Nanobody substitutions against a Desulfosporosinus spore coat protein

A phenylalanine on one of the target's helices, neighbored by leucines and an isoleucine, marks a hydrophobic patch bordered by charged side chains and loops. The target is a spore coat protein from Desulfosporosinus, possibly just one domain of it, and the binder is a 117-residue nanobody. All structures and outcomes here are computed, and none has been checked by experiment.

Target: MAKQNELTTHEMLELHEILCNETLGIKKIESMISIVKDQELASYIKNNVTARREKLKGFQDLVFDKTLQ

Starting nanobody: QVQLVESGGGLVQAGGSLRLSCAASGISSKILAMAWYRQDPGKQRALVARINFRGIIKYDDSVKGRFTISRDNAKNTVHLQMNSLKPEDTAVYYCNAILSKYLGEYWGQGTQVTVSS

Co-folded model of the target and the binder:
Amino acid sequence: MAKQNELTTHEMLELHEILCNETLGIKKIESMISIVKDQELASYIKNNVTARREKLKGFQDLVFDKTLQ
Amino acid sequence: QVQLVESGGGLVQAGGSLRLSCAASGISSKILAMAWYRQDPGKQRALVARINFRGIIKYDDSVKGRFTISRDNAKNTVHLQMNSLKPEDTAVYYCNAILSKYLGEYWGQGTQVTVSS
């Protein structure tokens, strides 16, 4: 029985895929930063990556906190 | 389309109370969390209170014991009961929701809360 206070298996798998895709996207952009010659652009991209990582961590905590164990 | 509509803001004397409400419409997936944030001029929005789908509640330390967040699941509505208001509570308050599909994050337009001394 799927309750409002729980994730169904389908919801869990969907969220897992979303979080994995974001993780891969962040890693891809990070690997490209070293070839950006414009220092101002490189700093902008780094700050964007940092913000995305913090948001990703918040979503992971929301979805996979210890109440899911 | 997802919309969050805040209400209940206004002007109140210090020590008074306000009740903010946020109604979510156009919901197409599970709401993982609803929250209230505040924004001071020139600053990032700061979390005031959040309630997630499991019923777990978090408050900023400055509002603990004075503010209460609650959720009405039947209406996809969240409330913030603000008691013992102080002038430093003056800010624009924003409703925030996170939905399971695409981890979509949505914001309301904000409601002004002004606490006079």

Numbering runs sequentially along each chain, without an antibody scheme. Initially, the nanobody's Leu32, Ala33, Ile98 and Leu103 cover the target's Leu15, Ile18, Phe59 and Leu62. Its Lys30 and Glu105 form salt bridges with target Glu11 and Lys55. Each round alters the current lead, beginning with this design, and substituted residues always belong to the nanobody.

1. Isoleucine in place of Phe53, valine in place of Ile98 and phenylalanine in place of Tyr102 leave predicted binding essentially unchanged. In CDR2, Ile53 keeps the target's Asn5 but loses Glu6 and Leu7, while nanobody Leu32 picks up Leu7, perhaps compensating. In CDR3, Val98 still meets target Phe59 and Leu62, and position 102 remains peripheral. The starting design stays.

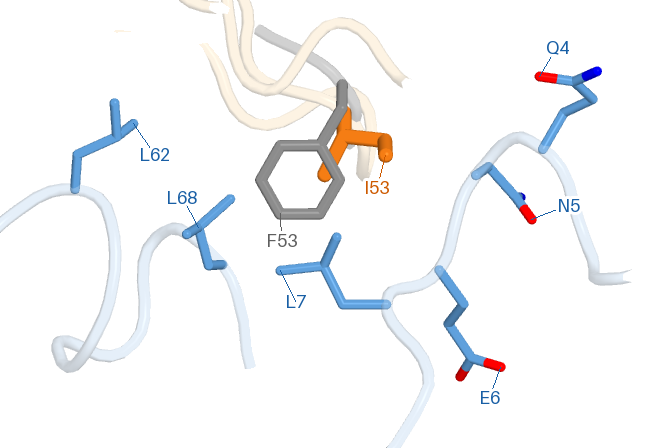
Isoleucine in place of Phe53 near target Asn5, Glu6 and Leu7, with the old side chain gray, the new one orange and target residues blue. These views use one predicted model apiece and draw its polar contacts as dashes; the discussion ignores those that don't recur across predictions.

2. With methionine in place of Ala33 and phenylalanine in place of Leu103, the modelled interaction gets stronger. The pose shifts, and CDR1's Met33 reaches beyond target Leu62 to Gly58 and Phe59. Phe103 retains the leucine's partners, Leu15, Ile18 and Phe59, and adds Glu11 and Glu14, while nanobody Arg50 gains a salt bridge to target Glu54. The larger side chains plausibly fill the hydrophobic patch better. Both enter the current lead.

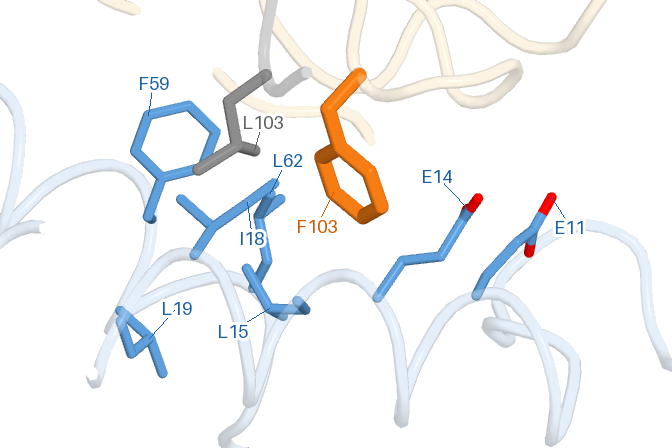
Phenylalanine in place of Leu103, with target Glu11, Glu14, Leu15, Ile18 and Phe59.

3. Tyrosine in place of Arg50, with glutamine in place of Phe53, is strongly disfavored by the calculation, which finds no reliable pose. Tyrosine cannot reproduce the salt bridge to target Glu54, and glutamine offers less hydrophobic surface to Leu7 and Leu62. Either loss could be responsible.

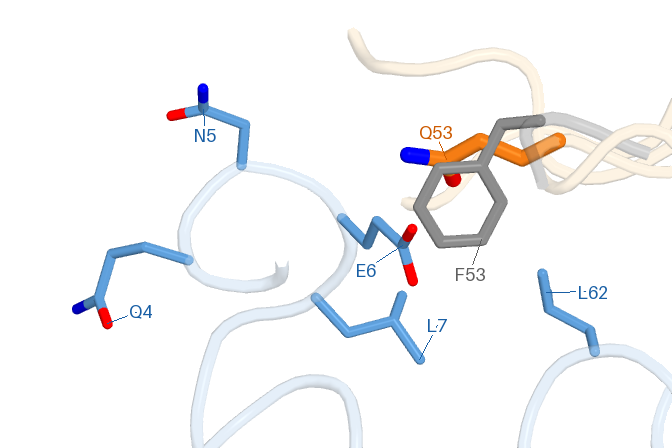
Glutamine in place of Phe53, with target Asn5, Glu6, Leu7 and Leu62.

4. Leucine in place of Ile56, glutamine in place of Ser100 and leucine in place of Phe103 send computed binding sharply down. Ile56 lay against target Asp61 and Lys66, Ser100 hydrogen-bonded to Glu11, and Phe103 covered the patch. Without a dependable model of the new complex, these changes cannot be disentangled.

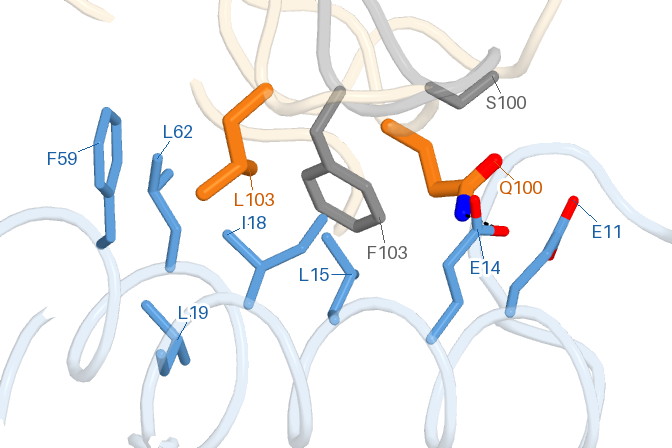
Leucine in place of Phe103 and glutamine in place of Ser100, with target Glu11, Leu15, Ile18 and Phe59.

5. Predicted binding is greatly reduced by lysine in place of Leu32, serine in place of Gly55 and tyrosine in place of Phe103. The nanobody finds no convincing placement. Gly55 had no consistent partner, but the other substitutions bring a charge toward target Leu7 and Leu62 and a hydroxyl toward the hydrophobic patch. Burying either could be costly.

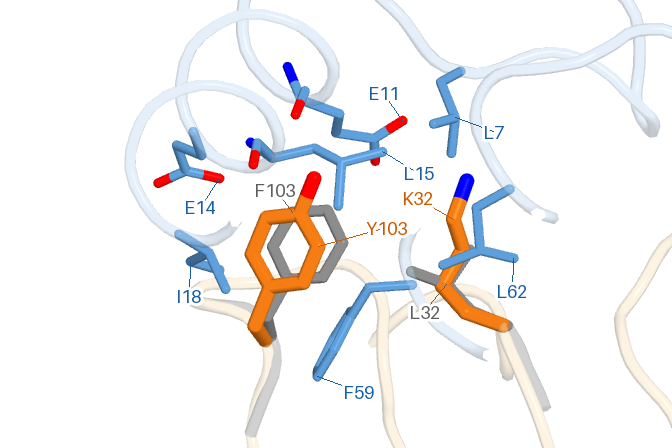
Tyrosine in place of Phe103 and lysine in place of Leu32, overlaid on the earlier pose with target Leu7, Leu15, Phe59 and Leu62.

6. Given valine in place of Asn52, methionine in place of Ile98 and aspartate in place of Glu105, the modelled interaction gets weaker. The nanobody docks differently, with Val52 touching target Phe59 as well as Leu62, and Met98 grazing Phe59 as isoleucine did. Asp105 loses the salt bridge to target Lys55, possibly because it is shorter, though the altered pose complicates that reading.

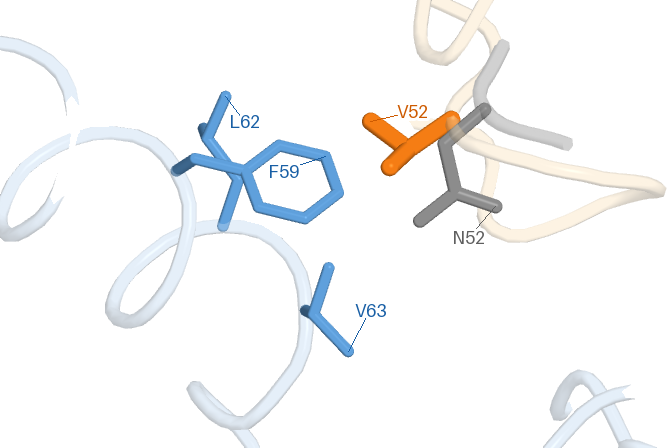
Valine in place of Asn52, with the old binder overlaid on the new pose beside target Phe59, Leu62 and Val63.

7. Leucine in place of Phe103, on its own, makes computed binding fall steeply. No trustworthy pose remains, suggesting that the current lead depends on the ring's broad contact with target Glu11, Glu14, Leu15, Ile18 and Phe59. Leucine served in the starting design, so the accompanying Met33 is evidently not sufficient for round 2's gain.

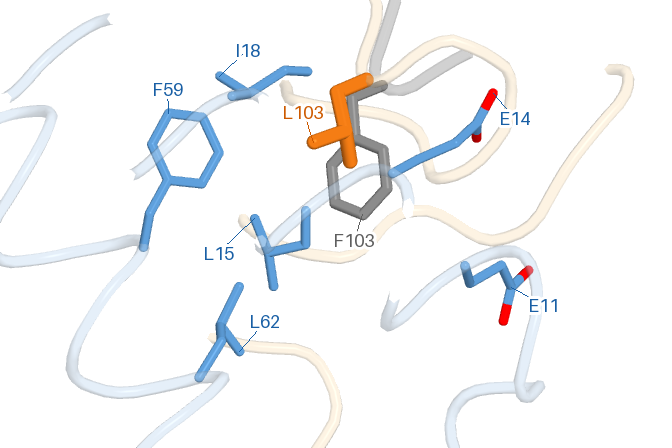
Leucine in place of Phe103, with target Glu14, Leu15, Ile18 and Phe59.

8. Tyrosine in place of Ile56, arginine in place of Tyr102 and serine in place of Gly104 are together favored by the calculation. Tyr56 meets the same target residues, Asp61 and Lys66, Arg102 only brushes Glu14, and Ser104 has no regular partner. A broader ring or a positive charge near the glutamate might help, but the contacts do not identify a cause. All three are carried forward.

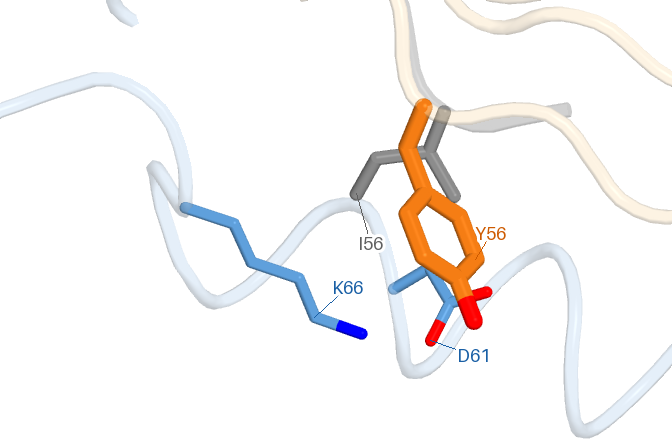
Tyrosine in place of Ile56, with target Asp61 and Lys66.

9. With arginine in place of Lys30, leucine in place of Asn52 and leucine in place of Phe103, predicted binding drops heavily. In a different pose, Arg30 trades a hydrogen bond to the target's Glu6 backbone for a salt bridge with Glu14, and Leu52 moves from Leu62 to Val63. Leu103 lies on Leu56 and Phe59, away from Leu15 and Ile18, consistent with the ring having anchored the earlier arrangement.

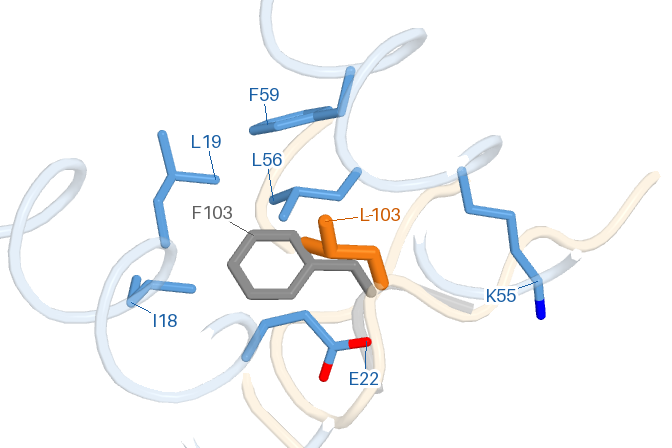
Leucine in place of Phe103, with the old binder overlaid on the new pose beside target Ile18, Leu56 and Phe59.

10. Glutamate in place of Arg54, aspartate in place of Tyr56 and serine in place of Glu105 make the modelled interaction much weaker. No pose is credible. Arg54 had hydrogen-bonded to the target backbone at Asn5, Leu62 and Phe64. The new acids would sit near target Asp61 and Asp65, probably inviting repulsion, and serine cannot keep the salt bridge to Lys55.

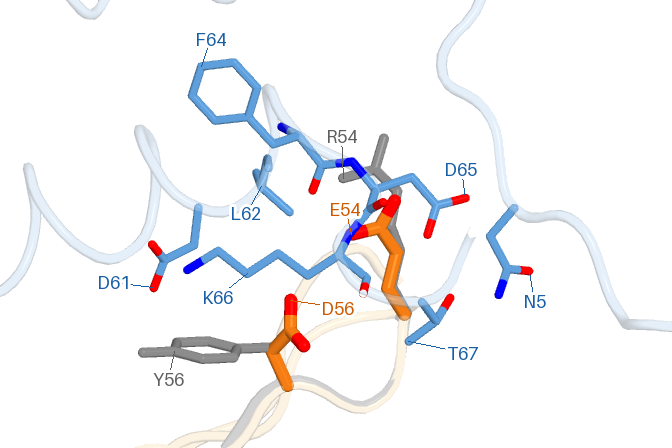
Glutamate in place of Arg54 and aspartate in place of Tyr56, overlaid on the earlier pose with target Asp61, Asp65 and Lys66.

11. Predicted binding is improved by threonine in place of Lys58. The lysine only skimmed target Glu54, and threonine only skims Asp61, although nanobody Arg54 gains packing against target Asn5. The benefit may be indirect, with a shorter side chain letting CDR2 settle. Thr58 joins the current lead.

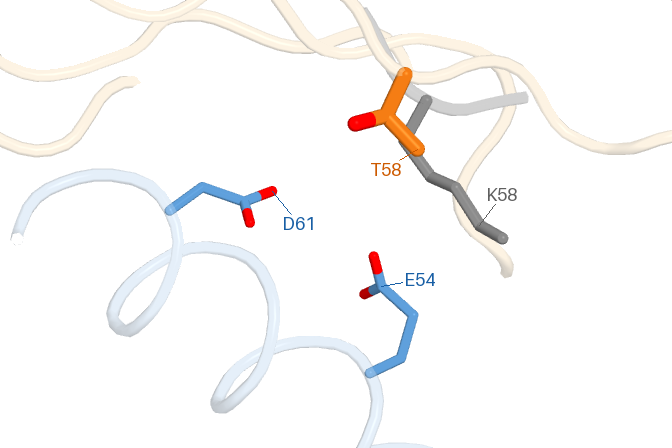
Threonine in place of Lys58, with target Glu54 and Asp61.

12. Phenylalanine in place of Gly55, leucine in place of Ile98 and histidine in place of Phe103 lower computed binding greatly. Phe55 finds no lasting partner, and Leu98 keeps target Phe59. His103 loses Glu11 and Phe59, suggesting that a smaller, more polar ring fits poorly. Nanobody Arg54 also loses its hydrogen bond to target Phe64, so the damage may be shared.

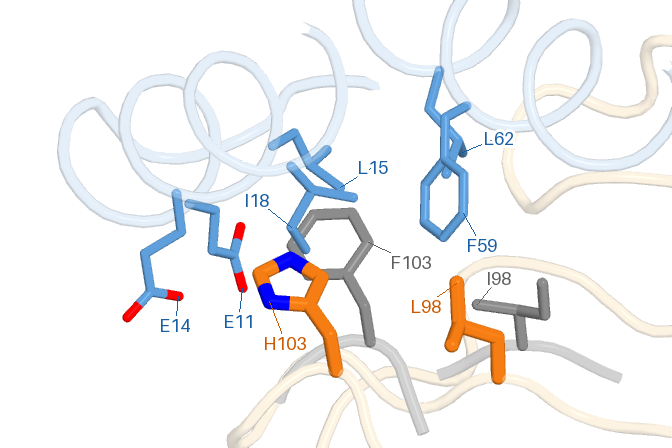
Histidine in place of Phe103 and leucine in place of Ile98, with target Leu15, Ile18 and Phe59.

13. Arginine in place of Phe53, lysine in place of Arg54 and valine in place of Ser100 are heavily disfavored by the calculation. The complex cannot be placed with confidence. A charge replaces the ring beside target Leu7 and Leu62, lysine lacks arginine's spread of hydrogen-bond donors, and valine has no hydroxyl for Glu11. Any of these could contribute.

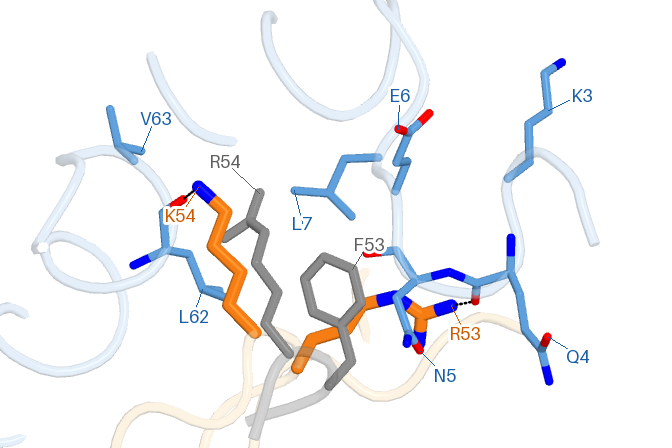
Arginine in place of Phe53 and lysine in place of Arg54, with target Asn5, Leu7 and Leu62.

14. With only glutamate in place of Arg54, the modelled interaction gets far weaker. Glutamate forms a salt bridge with target Lys66, but sits near the like-charged Asp65 and loses the backbone hydrogen bonds to Asn5, Leu62 and Phe64. Nanobody Phe53, Tyr56 and Phe103 also shed contacts. Arginine appears to tie the target's two loop regions to CDR2, a role the new salt bridge cannot fill.

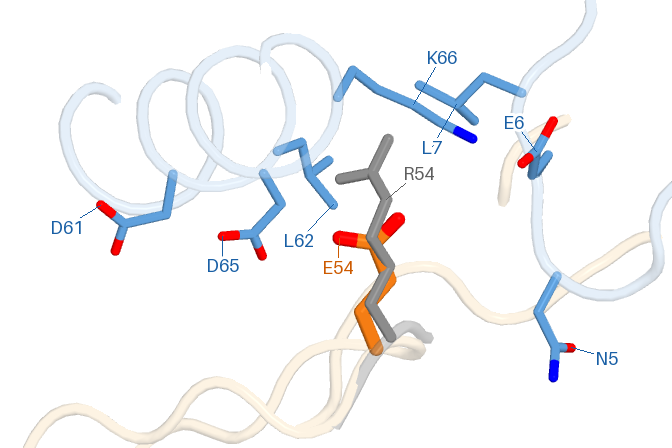
Glutamate in place of Arg54, with target Asn5, Leu62, Asp65 and Lys66.

15. Computed binding goes down with proline in place of Gly55 and isoleucine in place of Phe103. Ile103 keeps the hydrophobic partners but loses target Glu11, and Pro55 gives up a faint touch on Thr67. Nanobody Arg54 leaves target Asn5 and engages Asp61 and Asp65, perhaps because proline constrains the loop. The decline is milder than in other rounds replacing Phe103.

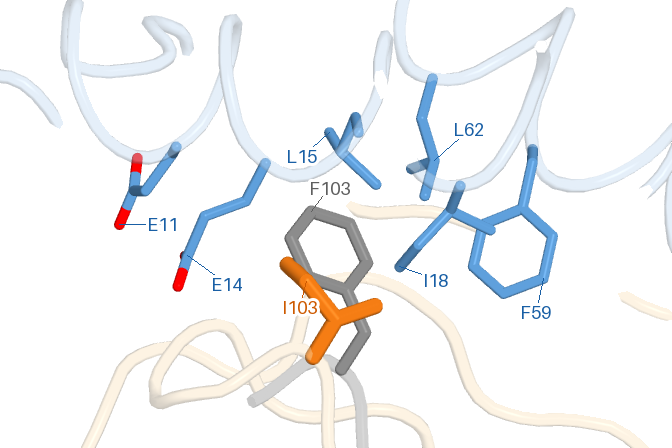
Isoleucine in place of Phe103, with target Glu11, Leu15, Ile18 and Phe59.

16. Arginine in place of Asn52, phenylalanine in place of Tyr56 and asparagine in place of Phe103 reduce predicted binding severely. No well-defined complex emerges. A small amide seems ill-suited to the target's hydrophobic patch, and arginine may crowd Leu62. The effect of removing Tyr56's hydroxyl cannot be separated out.

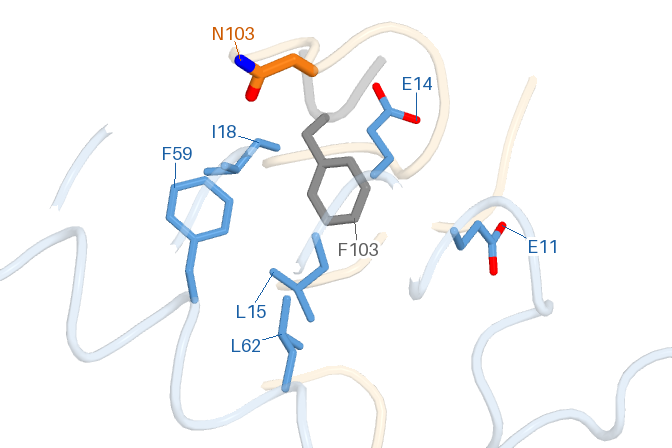
Asparagine in place of Phe103, overlaid on the earlier pose with target Leu15, Ile18 and Phe59.

17. Serine in place of Asn52 is strongly disfavored by the calculation. Asparagine rested against target Leu62, which serine scarcely reaches. Nanobody Arg54 also loses its packing on target Asn5 and its hydrogen bond to Phe64, so Asn52 probably helps position its neighbors as well.

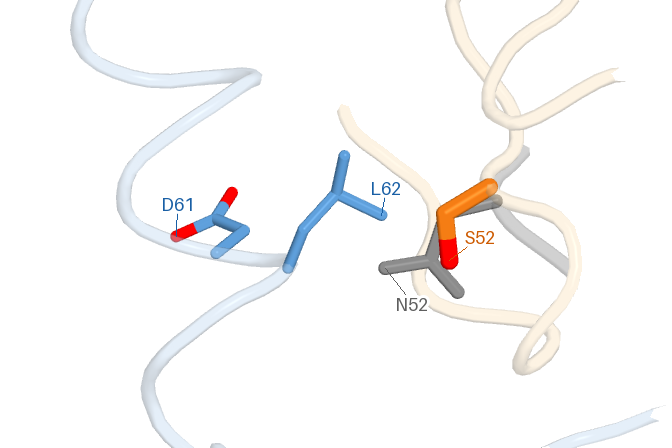
Serine in place of Asn52, with target Asp61 and Leu62.

18. Leucine in place of Ile98, with serine in place of Arg102, weakens the modelled interaction. Both positions keep their partners, target Phe59 and, marginally, Glu14. However, nanobody Met33 loses target Phe59 and Leu62, and framework Gln44 loses Asn47. Leucine's different branching may disturb nearby packing, though the lost charge could also matter.

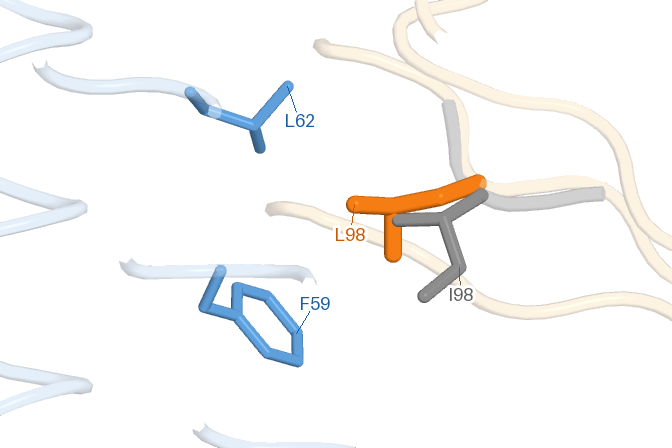
Leucine in place of Ile98, with target Phe59 and Leu62.

19. With arginine in place of Lys30 and valine in place of Arg102, computed binding holds about level. Arg30 preserves the salt bridge to target Glu11 and extends backbone hydrogen bonding from Glu6 to Lys3 and Gln4, without a net gain. Val102 stays at the fringe by Glu14. The current lead is retained.

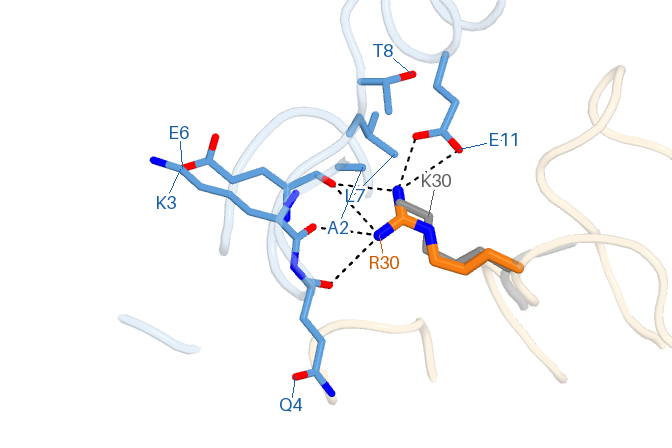
Arginine in place of Lys30, with target Lys3, Gln4, Glu6 and Glu11.

The best design is therefore the one from round 11, carrying Met33, Tyr56, Thr58, Arg102, Phe103 and Ser104. Its predicted binding is far better than the starting nanobody's, although confidence in the modelled interface is only moderate.

Final nanobody: QVQLVESGGGLVQAGGSLRLSCAASGISSKILMMAWYRQDPGKQRALVARINFRGYITYDDSVKGRFTISRDNAKNTVHLQMNSLKPEDTAVYYCNAILSKRFSEYWGQGTQVTVSS

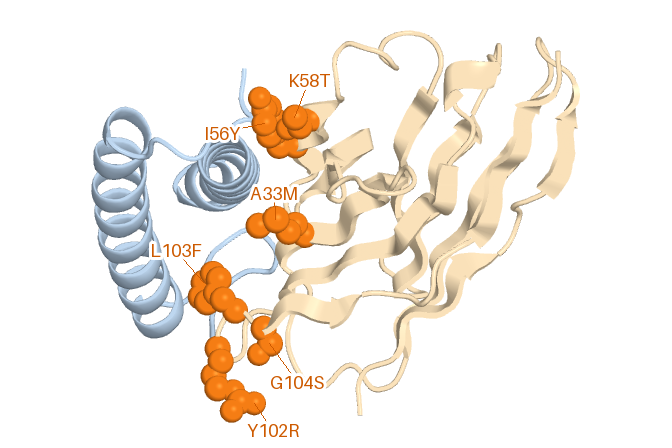
The final complex, with the target pale blue, the nanobody pale orange and side chains that differ from the start as orange spheres.

Against this target, the predictions favor hydrophobic coverage of Leu15, Ile18, Phe59 and Leu62, chiefly by phenylalanine at nanobody position 103, with Met33 and Ile98 alongside. In CDR2, they favor asparagine at 52 against target Leu62, arginine at 54 to hydrogen-bond the target backbone, and threonine over lysine at 58. The best model also has aromatic rings at 53 and 56, and salt bridges from nanobody Lys30, Arg50 and Glu105 to target Glu11, Glu54 and Lys55, though none of these was tested alone. Positions 30 and 102 appear to allow some variation. The clearest things to avoid are leucine at 103, serine at 52 and glutamate at 54, with weaker evidence, from combined substitutions, against polar or charged side chains facing the hydrophobic patch.